# Reading the interface of a minibinder against UPF0301 protein bbp_491

The target is UPF0301 protein bbp_491 from Buchnera aphidicola subsp. Baizongia pistaciae: MIINFKNHFLIAMPGLKDPLFKNSVIYMCKHDNNGAMGIIINKKIKNLTIQKILHQLKINIKSSNTLDFKNPVIIGGPILEDRGFILHTFKKKFTTSTHISNDLSITTSRDILEYIANLNNPKNILMALGHCIWKQHQLEQEIAKNIWLTTPADIDIIFNTPISEKWKKSMYSIGIMNILQLTSEIGHA

The starting binder has 80 residues and three helices: RRFSEQGLTTAEEFYEAMREKLRSEVGEYYPRERVEEAVDGLEGYYRKAKGNEVLEADFKMNLDAVLEYLDEALERRRRQ

The two are predicted to dock like this:
């Protein structure tokens, strides 16, 4: 019996050495019999922010908009690295939106960017370029190989936790960080 | 071996087996206080998962992953 990991985090085990996925946290958007899709949430694209994307697309930002200019765009994964994926909690429906949970949606259409630019105080937005895809049976095999730990997604970790802290906070939230620390020390002593 | 491969089936069995492993095998290398901090974290995780099918399934899979990682580290230490 295989658990459905939609709306879960995958948390990279400490031994994962792949440069993109080392210490990563992945938010799972889709998991079915044909495969899975997810977005890395803790790897920033150097020198790219949502504000810069809005300027590149010539979308005017309302003067009262409080969007944090340091809000980075995330490396969402190696697939379609030029495509934007916006994870958010807005209740409004956008042209290409998918509800993932009661609180979370993912949107790929430009209209959400225009909406964000016209808000006074936009919050709970994560923009990624690219995403991760698992083919049929691939995710299940990776979990069986102990590549990932799993836990239901936590909105506070997605939107309110600094990128550099998301991995550690995810591990602490499930209470095994101390075990992992002791384990690492045993192996190096 | 994974707890699931040892015939354990419940989150409680997984919790108790990991607690015992921490106190016995890991306890050989650490002060009791460090081991009990890890046990306290594990207990908190188990109590949060208890009674919820999705959380218990995550708990069991995660403990199997952690067990394998821990066994590999213990094996390396004992060869030294």
């Amino acid at each position: 019996m295989i658990i459905n990991f939609k709306n879960h985090f995958l948390i990279a085990m400490p031994g994962l050495k792949d440069p993109l996925f080392k210490n990563s946290v992945i938010y799972m958007c889709k998991h079915d019999n044909n495969g899975a899709m997810g977005i890395i949430i803790n790897k920033k694209i150097k020198n790219l922010t949502i504000q810069k994307i809005l300027h590149q697309l010539k979308i005017n930002i309302k003067s009262s908009n409080t969007l944090d200019f340091k809000n980075p765009v995330i490396i969402g994964g190696p697939i379609l690295e030029d495509r934007g994926f916006i994870l958010h909690t807005f209740k409004k429906k956008f042209t290409t939106s998918t509800h993932i949970s009661n609180d979370l949606s993912i949107t790929t259409s430009r209209d959400i960017l225009e909406y964000i630019a016209n808000l006074n105080n936009p919050k709970n937005i994560l923009m990624a370029l690219g995403h991760c895809i698992w083919k049929q049976h691939q995710l299940e095999q990776e979990i069986a190989k102990n590549i990932w730990l799993t836990t239901p997604a936590d909105i506070d970790i997605i939107f309110n936790t600094p990128i550099s802290e998301k991995w550690k906070k995810s591990m602490y939230s499930i209470g095994i960080m101390n075990i992992l620390q002791l384990t690492s020390e045993i192996g190096h002593a | 071996r994974r707890f699931s491969e040892q015939g354990l089936t419940t989150a409680e069995e997984f919790y108790e087996a990991m607690r015992e492993k921490l106190r016995s095998e890991v306890g050989e290398y650490y002060p009791r206080e460090r081991v009990e901090e890890a046990v306290d974290g594990l207990e908190g995780y188990y109590r949060k998962a208890k009674g919820n099918e999705v959380l218990e399934a995550d708990f069991k899979m995660n403990l199997d992953a952690v067990l394998e990682y821990l066994d590999e580290a213990l094996e390396r230490r004992r060869r030294q």

The site centres on a largely helical, hydrophobic stretch of the target from Ile174 to Ile186. It extends over the strand from Leu149 to Pro152, the region around Asn146 and several residues near the target's N-terminus. All substitutions are in the binder, and any residue numbered above 80 belongs to the target.

Structures and outcomes alike are inferred from computational predictions, and none is measured. Each mutant is built on and compared with the reference, the best design so far.

## 1. p.Arg34Lys and p.Val66Leu

Binder Arg34, in helix 2, rests on Leu182 and forms a salt bridge with Glu185. Val66, in helix 3, only grazes the hydrophobic surface around Ile179. Is predicted binding enhanced by this pair?

Prediction: No, it is essentially unaltered. Leu66 reaches Ile176 and Ile179, while Lys34 keeps the charge but loses the salt bridge. Gain and loss may cancel, and the starting design remains the reference.

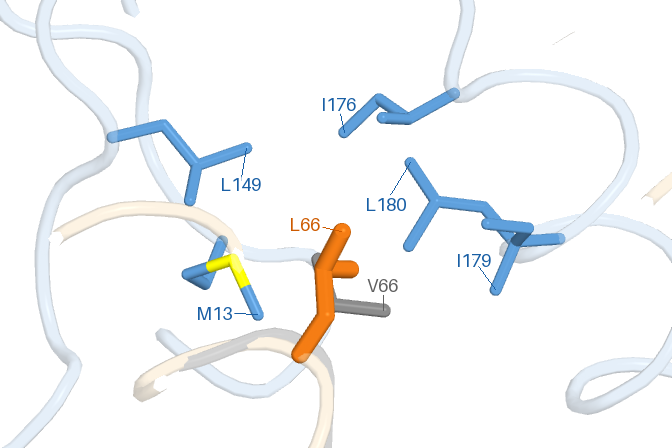
The p.Val66Leu site, with the old side chain gray, the new one orange and target residues, including Ile176 and Ile179, blue. Each close-up shows one of several predicted models, with close polar atoms joined by dashes; some don't hold up in repeat predictions, and the text doesn't count them.

## 2. p.Lys48Ser and p.Tyr69Glu

Binder Lys48, in helix 2, brushes Ser173, while Tyr69, in helix 3, lies against target Met13, Pro14, Leu180 and Thr183. What do these substitutions do to the modelled strength of the complex?

Prediction: Nothing notable, so neither is kept. Ser48 has no lasting contact, and Glu69 retains only target Met13. New packing elsewhere, including binder Val66 against Ile179, may offset the missing ring.

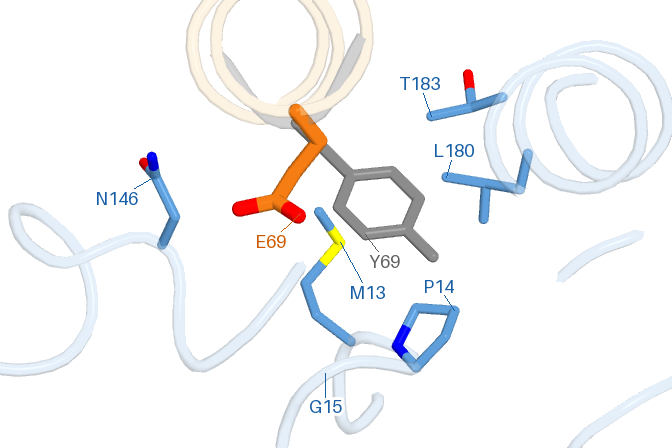
The p.Tyr69Glu site, with target Met13, Pro14, Leu180 and Thr183.

## 3. p.Tyr30Met and p.Asn62Val

Tyr30, in a binder loop, touches and hydrogen-bonds to Leu182, Glu185 and Ile186. Asn62, in helix 3, meets Leu149 and hydrogen-bonds to the Thr150 backbone. Does this mutant weaken or strengthen the predicted association?

Prediction: It weakens it, and is set aside. Met30 preserves the packing and Val62 touches Leu149 and Ile176, but both positions lose their hydrogen bonds. Either loss could be responsible.

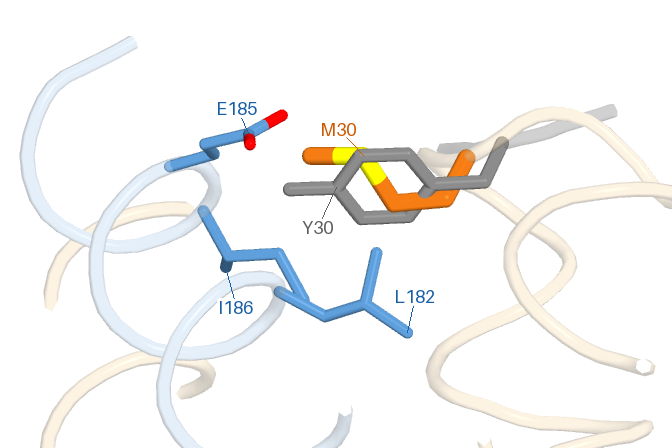
The p.Tyr30Met site, with target Leu182, Glu185 and Ile186.

## 4. p.Arg34Val and p.Asn62Leu

Binder Arg34 pairs with Glu185, and Asn62 bonds to the target strand at Thr150. Is this mutant worth synthesizing if the goal is tighter binding?

Prediction: No, it is expected to bind far worse. The binder cannot be placed reliably, so its new contacts are unknown. Neither hydrophobic replacement can supply the original polar interaction, and the recurrence of position 62 casts suspicion on losing that asparagine.

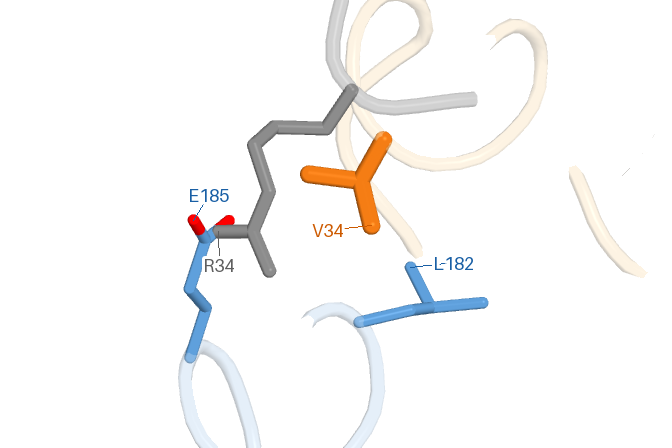
The p.Arg34Val site, with target Leu182 and Glu185 and the old binder laid onto the new pose.

## 5. p.Tyr45Trp and p.Ala57Met

Binder Tyr45, in helix 2, covers Ile174 and Ile176, and Ala57, in helix 3, touches target Ile3. Is the modelled interaction likely to be reinforced by these substitutions?

Prediction: No, it is likely left as is. Both larger side chains keep the same partners, suggesting that the added bulk finds little new surface to bury.

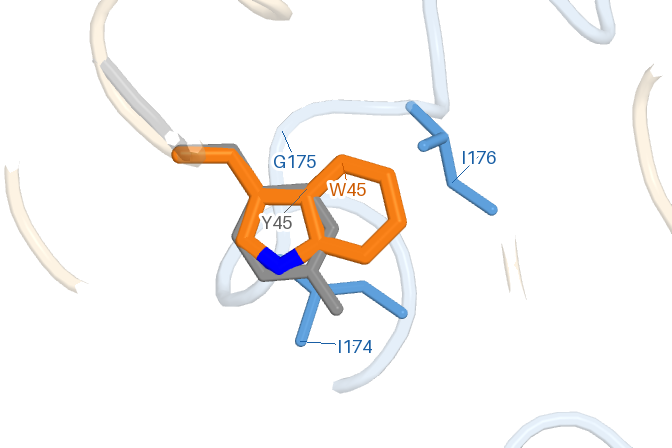
The p.Tyr45Trp site, with target Ile174, Gly175 and Ile176.

## 6. p.Ala57Gln

Here binder Ala57, beside target Ile3, changes alone. Is predicted binding enhanced by p.Ala57Gln?

Prediction: No, it is essentially unaltered. Glutamine touches target Ile3 just as alanine and methionine do, so this position seems tolerant of both size and polarity.

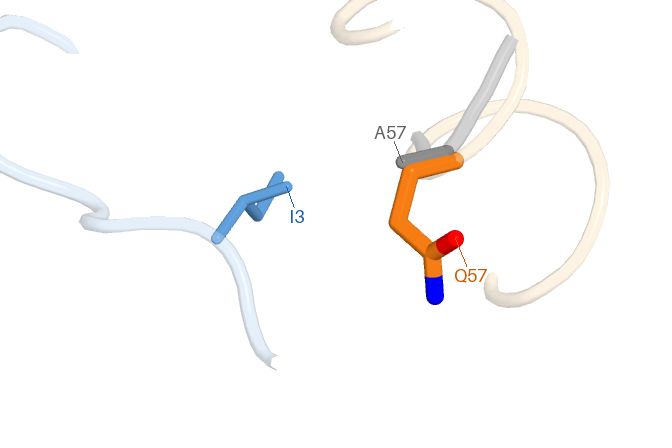
The p.Ala57Gln site, with target Ile3.

## 7. p.Tyr69Phe

Binder Tyr69 spans target Met13, Pro14, Leu180 and Thr183, and phenylalanine is the same ring without the hydroxyl. What does p.Tyr69Phe do to the computed strength of the complex?

Prediction: It weakens it, so tyrosine stays. Phe69 keeps the same partners, and the hydroxyl has no steady hydrogen bond to the target in the reference, so local contacts do not explain the result. Elsewhere, binder Arg2 loses its bond to Asn146.

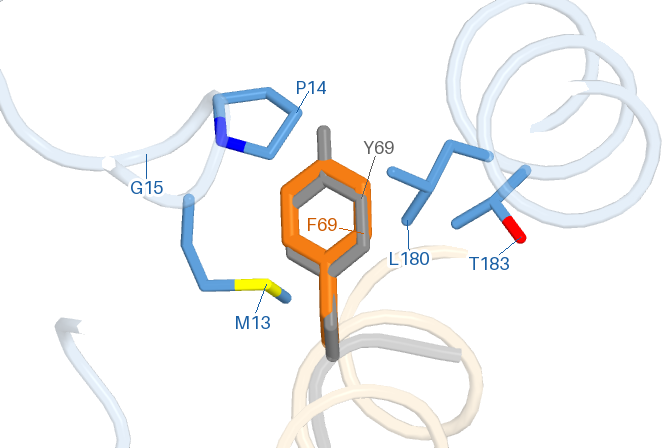
The p.Tyr69Phe site, with target Met13, Pro14, Leu180 and Thr183.

## 8. p.Leu70Gln and p.Arg77Val

In binder helix 3, Leu70 meets Thr183, and Arg77 lies along Ile186 and Ala189. Does this mutant weaken or strengthen the predicted association?

Prediction: It does neither. Gln70 still meets Thr183, and Val77 keeps Ile186 but loses Ala189. Neither original side chain appears essential, although both remain in the reference.

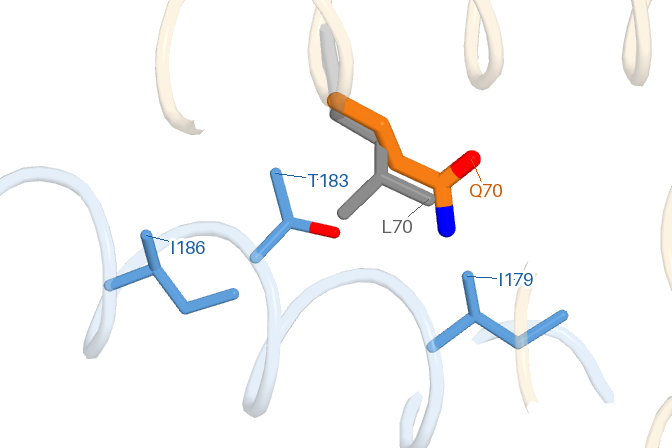
The p.Leu70Gln site, with target Ile179, Thr183 and Ile186.

## 9. p.Ala38Phe

Binder Ala38, in helix 2, sits against Asn178 and Ile179. Is p.Ala38Phe worth synthesizing for tighter binding?

Prediction: No, its computed binding is far worse. Phe38 touches Asn178 and Leu182, and both it and binder Leu22 lose Ile179. The ring probably disrupts a close fit between helices that has room for only a small side chain.

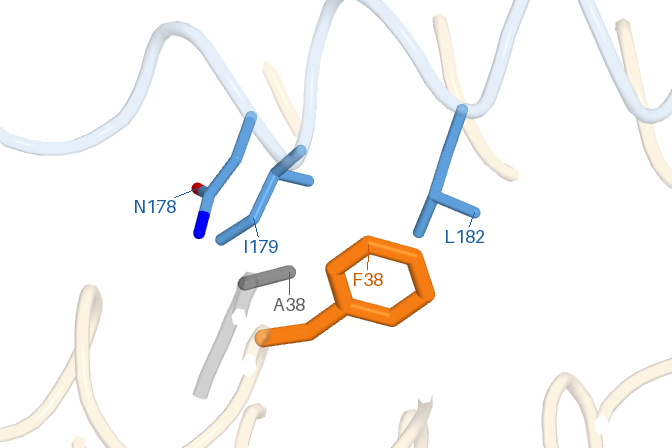
The p.Ala38Phe site, with target Asn178, Ile179 and Leu182.

## 10. p.Leu22Trp and p.Asp58Tyr

Binder Leu22, in helix 1, touches Ile179. Asp58, in helix 3, hydrogen-bonds to target His8 and Thr150. Is the modelled interaction likely to be reinforced by two aromatic replacements?

Prediction: No, it is likely left as is. Trp22 adds Leu182, while Tyr58 contacts target Ile3, Phe5, His8 and Thr150 and hydrogen-bonds to target His8 and the Asn4 backbone. Losses elsewhere, such as binder Val26 against Leu182, may balance these gains.

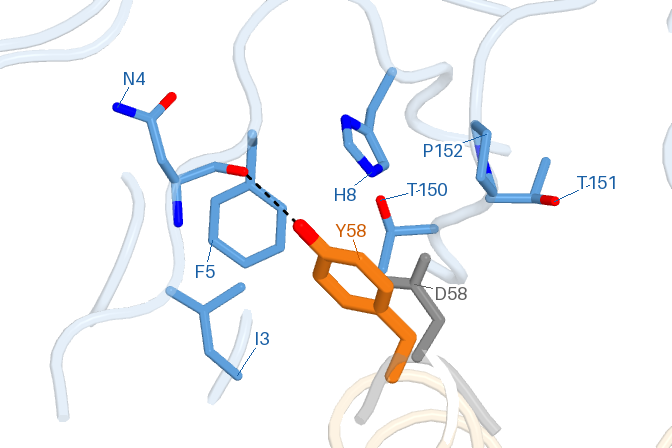
The p.Asp58Tyr site, with target Ile3, Asn4, Phe5, His8 and Thr150.

## 11. p.Arg2Trp and p.Glu68Phe

Arg2, in the binder's opening loop, and Glu68, in helix 3, both hydrogen-bond to Asn146. Arg2 also bonds to the Ala144 backbone. Is predicted binding enhanced by this pair?

Prediction: No, it is diminished. Both rings lie against Asn146 and Trp2 still bonds to it, but the Ala144 bond and the bond from position 68 disappear. This polar patch may prefer hydrogen-bonding partners to aromatic bulk.

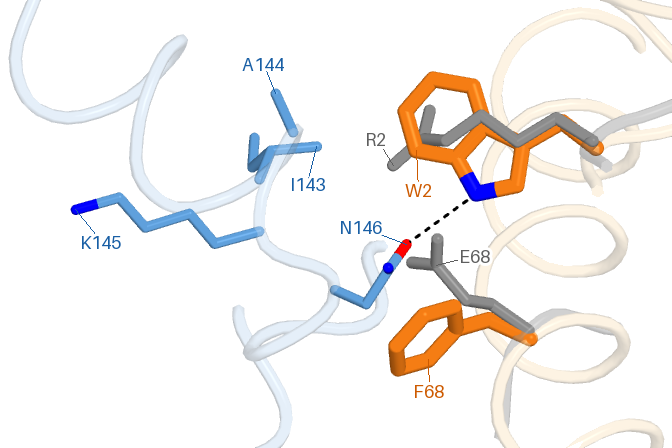
The p.Arg2Trp and p.Glu68Phe sites, with target Ile143, Ala144, Lys145 and Asn146.

## 12. p.Asp58Leu

The reference is still the starting design, whose Asp58 bonds to target His8 and Thr150. What does p.Asp58Leu do to the modelled strength of the complex?

Prediction: It strengthens it, and this mutant becomes the reference. Leu58 gives up those bonds and settles against target Ile3 and Pro152. A plausible reason is that leucine covers nonpolar surface without the cost of burying a charge. Tyrosine also removes the charge, yet brings no gain alongside p.Leu22Trp, so shape may matter too.

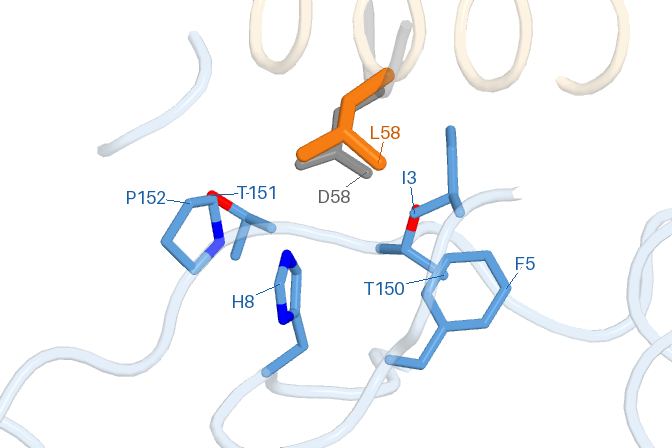
The p.Asp58Leu site, with target Ile3, His8, Thr150 and Pro152.

## 13. p.Asp40Ala and p.Met61Arg

Binder Asp40, in helix 2, has no stable target contact, and Met61, in helix 3, touches target Phe5. Does this mutant weaken or strengthen the predicted association?

Prediction: It strengthens it, and both substitutions join Leu58 in the reference. Arg61 lies against Ile143, Ala40 stays out of contact, and binder Leu42 regains Ile179. Arginine's reach may help, as may alanine's preference for helices, but their effects cannot be separated.

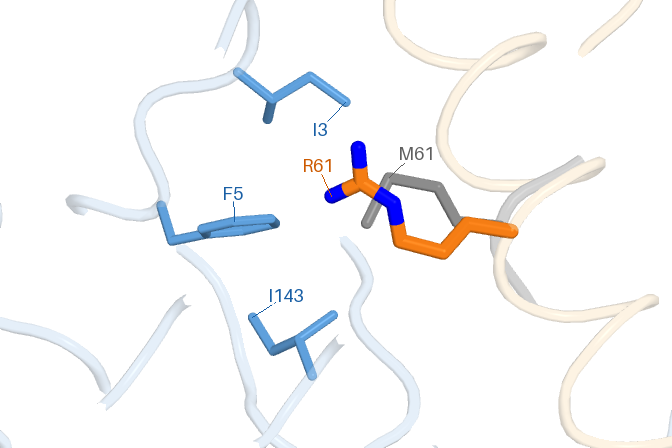
The p.Met61Arg site, with target Ile3, Phe5 and Ile143.

## 14. p.Phe14His and p.Glu53Pro

Neither binder Phe14, in helix 1, nor Glu53, in helix 3, touches the target consistently. Is this mutant worth synthesizing for tighter binding?

Prediction: Probably not, as computed binding looks unchanged, and neither substitution is kept. Pro53 skims target Met1 and binder Val54 gains contact with it, while binder Tyr30 loses some interactions. These shifts may offset each other.

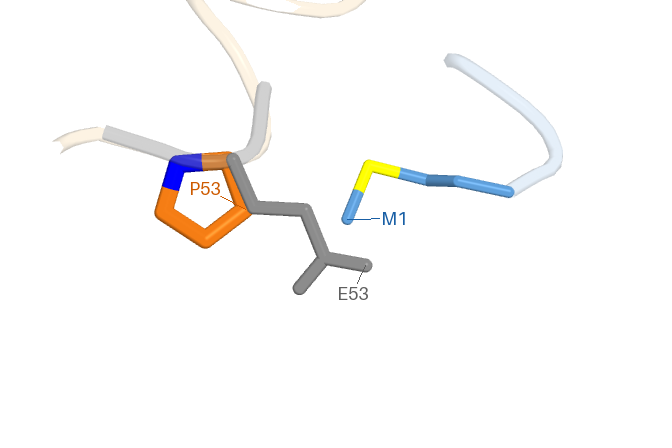
The p.Glu53Pro site, with target Met1.

## 15. p.Ala38Trp

Binder Ala38 still sits against Asn178 and Ile179. Is the modelled interaction likely to be reinforced by p.Ala38Trp?

Prediction: No, it is likely undermined, and severely. Like phenylalanine, tryptophan trades Ile179 for Leu182. Binder Leu42 also loses Ile179 and its backbone hydrogen bond with Gly175, supporting the inference that a large ring unseats helix 2.

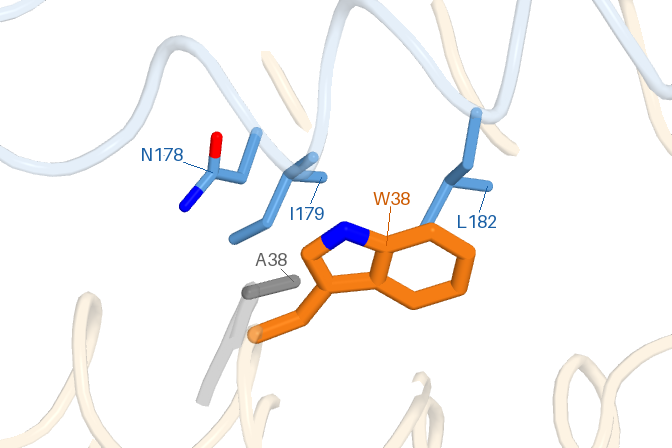
The p.Ala38Trp site, with target Asn178, Ile179 and Leu182.

## 16. p.Phe14His and p.Tyr30Ser

Binder Phe14 has no steady target partner. Binder Tyr30 leans on Leu182, Glu185 and Ile186 and bonds to the backbones of Leu182 and Ile186. Is predicted binding enhanced by this pair?

Prediction: Yes, slightly, and both substitutions enter the reference. His14 makes no lasting contact and Ser30 only grazes the target, but binder Tyr29 now reaches Ile186 and binder Val54 meets target Met1. Tyr29 may partly replace its neighbour, though the contacts do not clearly explain the gain. That Tyr30 is dispensable here points toward Asn62 as the costly loss in mutant 3.

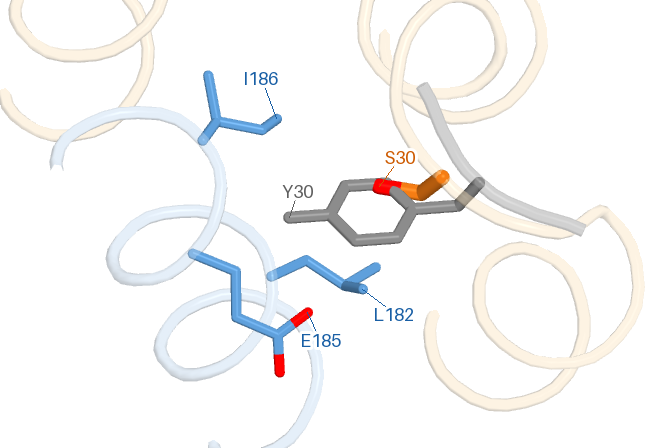
The p.Tyr30Ser site, with target Leu182, Glu185 and Ile186.

## 17. p.Glu37Asn and p.Tyr69Glu

Binder Glu37, in helix 2, rests on Asn178, and Tyr69 still spans target Met13, Pro14, Leu180 and Thr183. What do these substitutions do to the computed strength of the complex?

Prediction: They weaken it, and neither is kept. Asn37 makes a backbone hydrogen bond with Asn178, Glu69 retains only target Met13, and binder Ala38 loses Ile179. Since p.Tyr69Glu is tolerated in mutant 2, the cost may come from p.Glu37Asn or from losing the ring in this changed background.

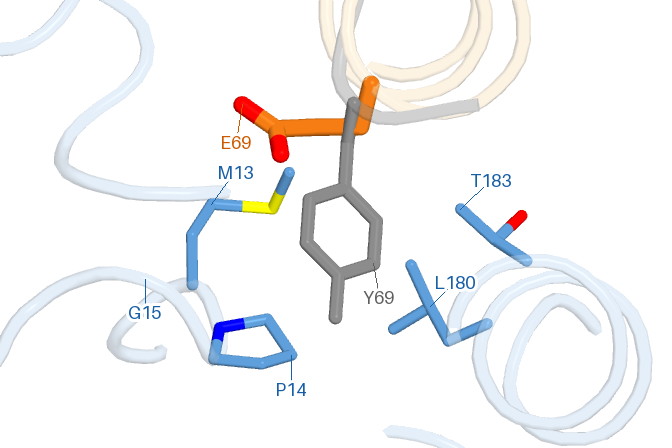
The p.Tyr69Glu site, with target Met13, Pro14, Gly15, Leu180 and Thr183.

## The resulting design

The best design overall is mutant 16: RRFSEQGLTTAEEHYEAMREKLRSEVGEYSPRERVEEAVAGLEGYYRKAKGNEVLEALFKRNLDAVLEYLDEALERRRRQ

It carries p.Phe14His, p.Tyr30Ser, p.Asp40Ala, p.Asp58Leu and p.Met61Arg. Its interface is modelled with confidence, and its predicted binding is far better than that of the starting design.

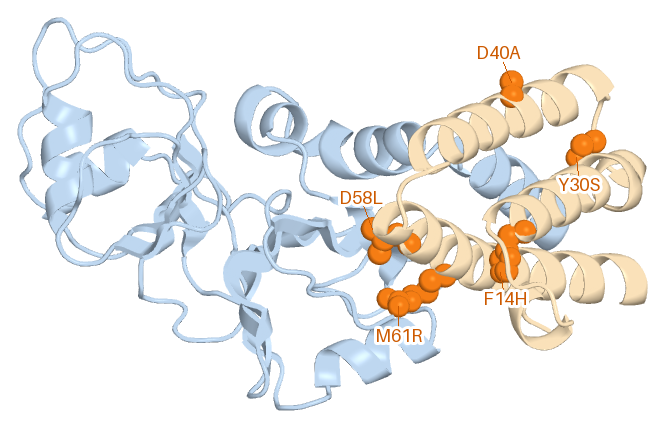
The whole final complex, with the target pale blue, the binder pale orange and the side chains that differ from the start as orange spheres.

## What this target wants from a binder

The predictions favor a close, mostly nonpolar fit along the target from Ile174 to Ile186, supplied by binder Leu22, Val26, Tyr29, Ala38, Leu42, Tyr45 and Leu74. Position 38 appears to need a small side chain, since both aromatic replacements carry a large predicted penalty. At position 58, leucine facing target Ile3 and Pro152 is the only substitution shown to help on its own. Ala40 with Arg61 is favored as a pair, as is His14 with Ser30, slightly.

The predictions also favor keeping binder Asn62 against the Thr150 backbone, Arg2 and Glu68 around Ala144 and Asn146, and a positive residue at position 34 near Glu185, although this evidence comes from paired substitutions. Tyrosine is the safest choice at position 69, while positions 57, 70 and 77 appear more forgiving. The changes to avoid, on these predictions, are bulky rings at position 38 and hydrophobic replacements for the polar contacts at positions 2, 34, 62 and 68.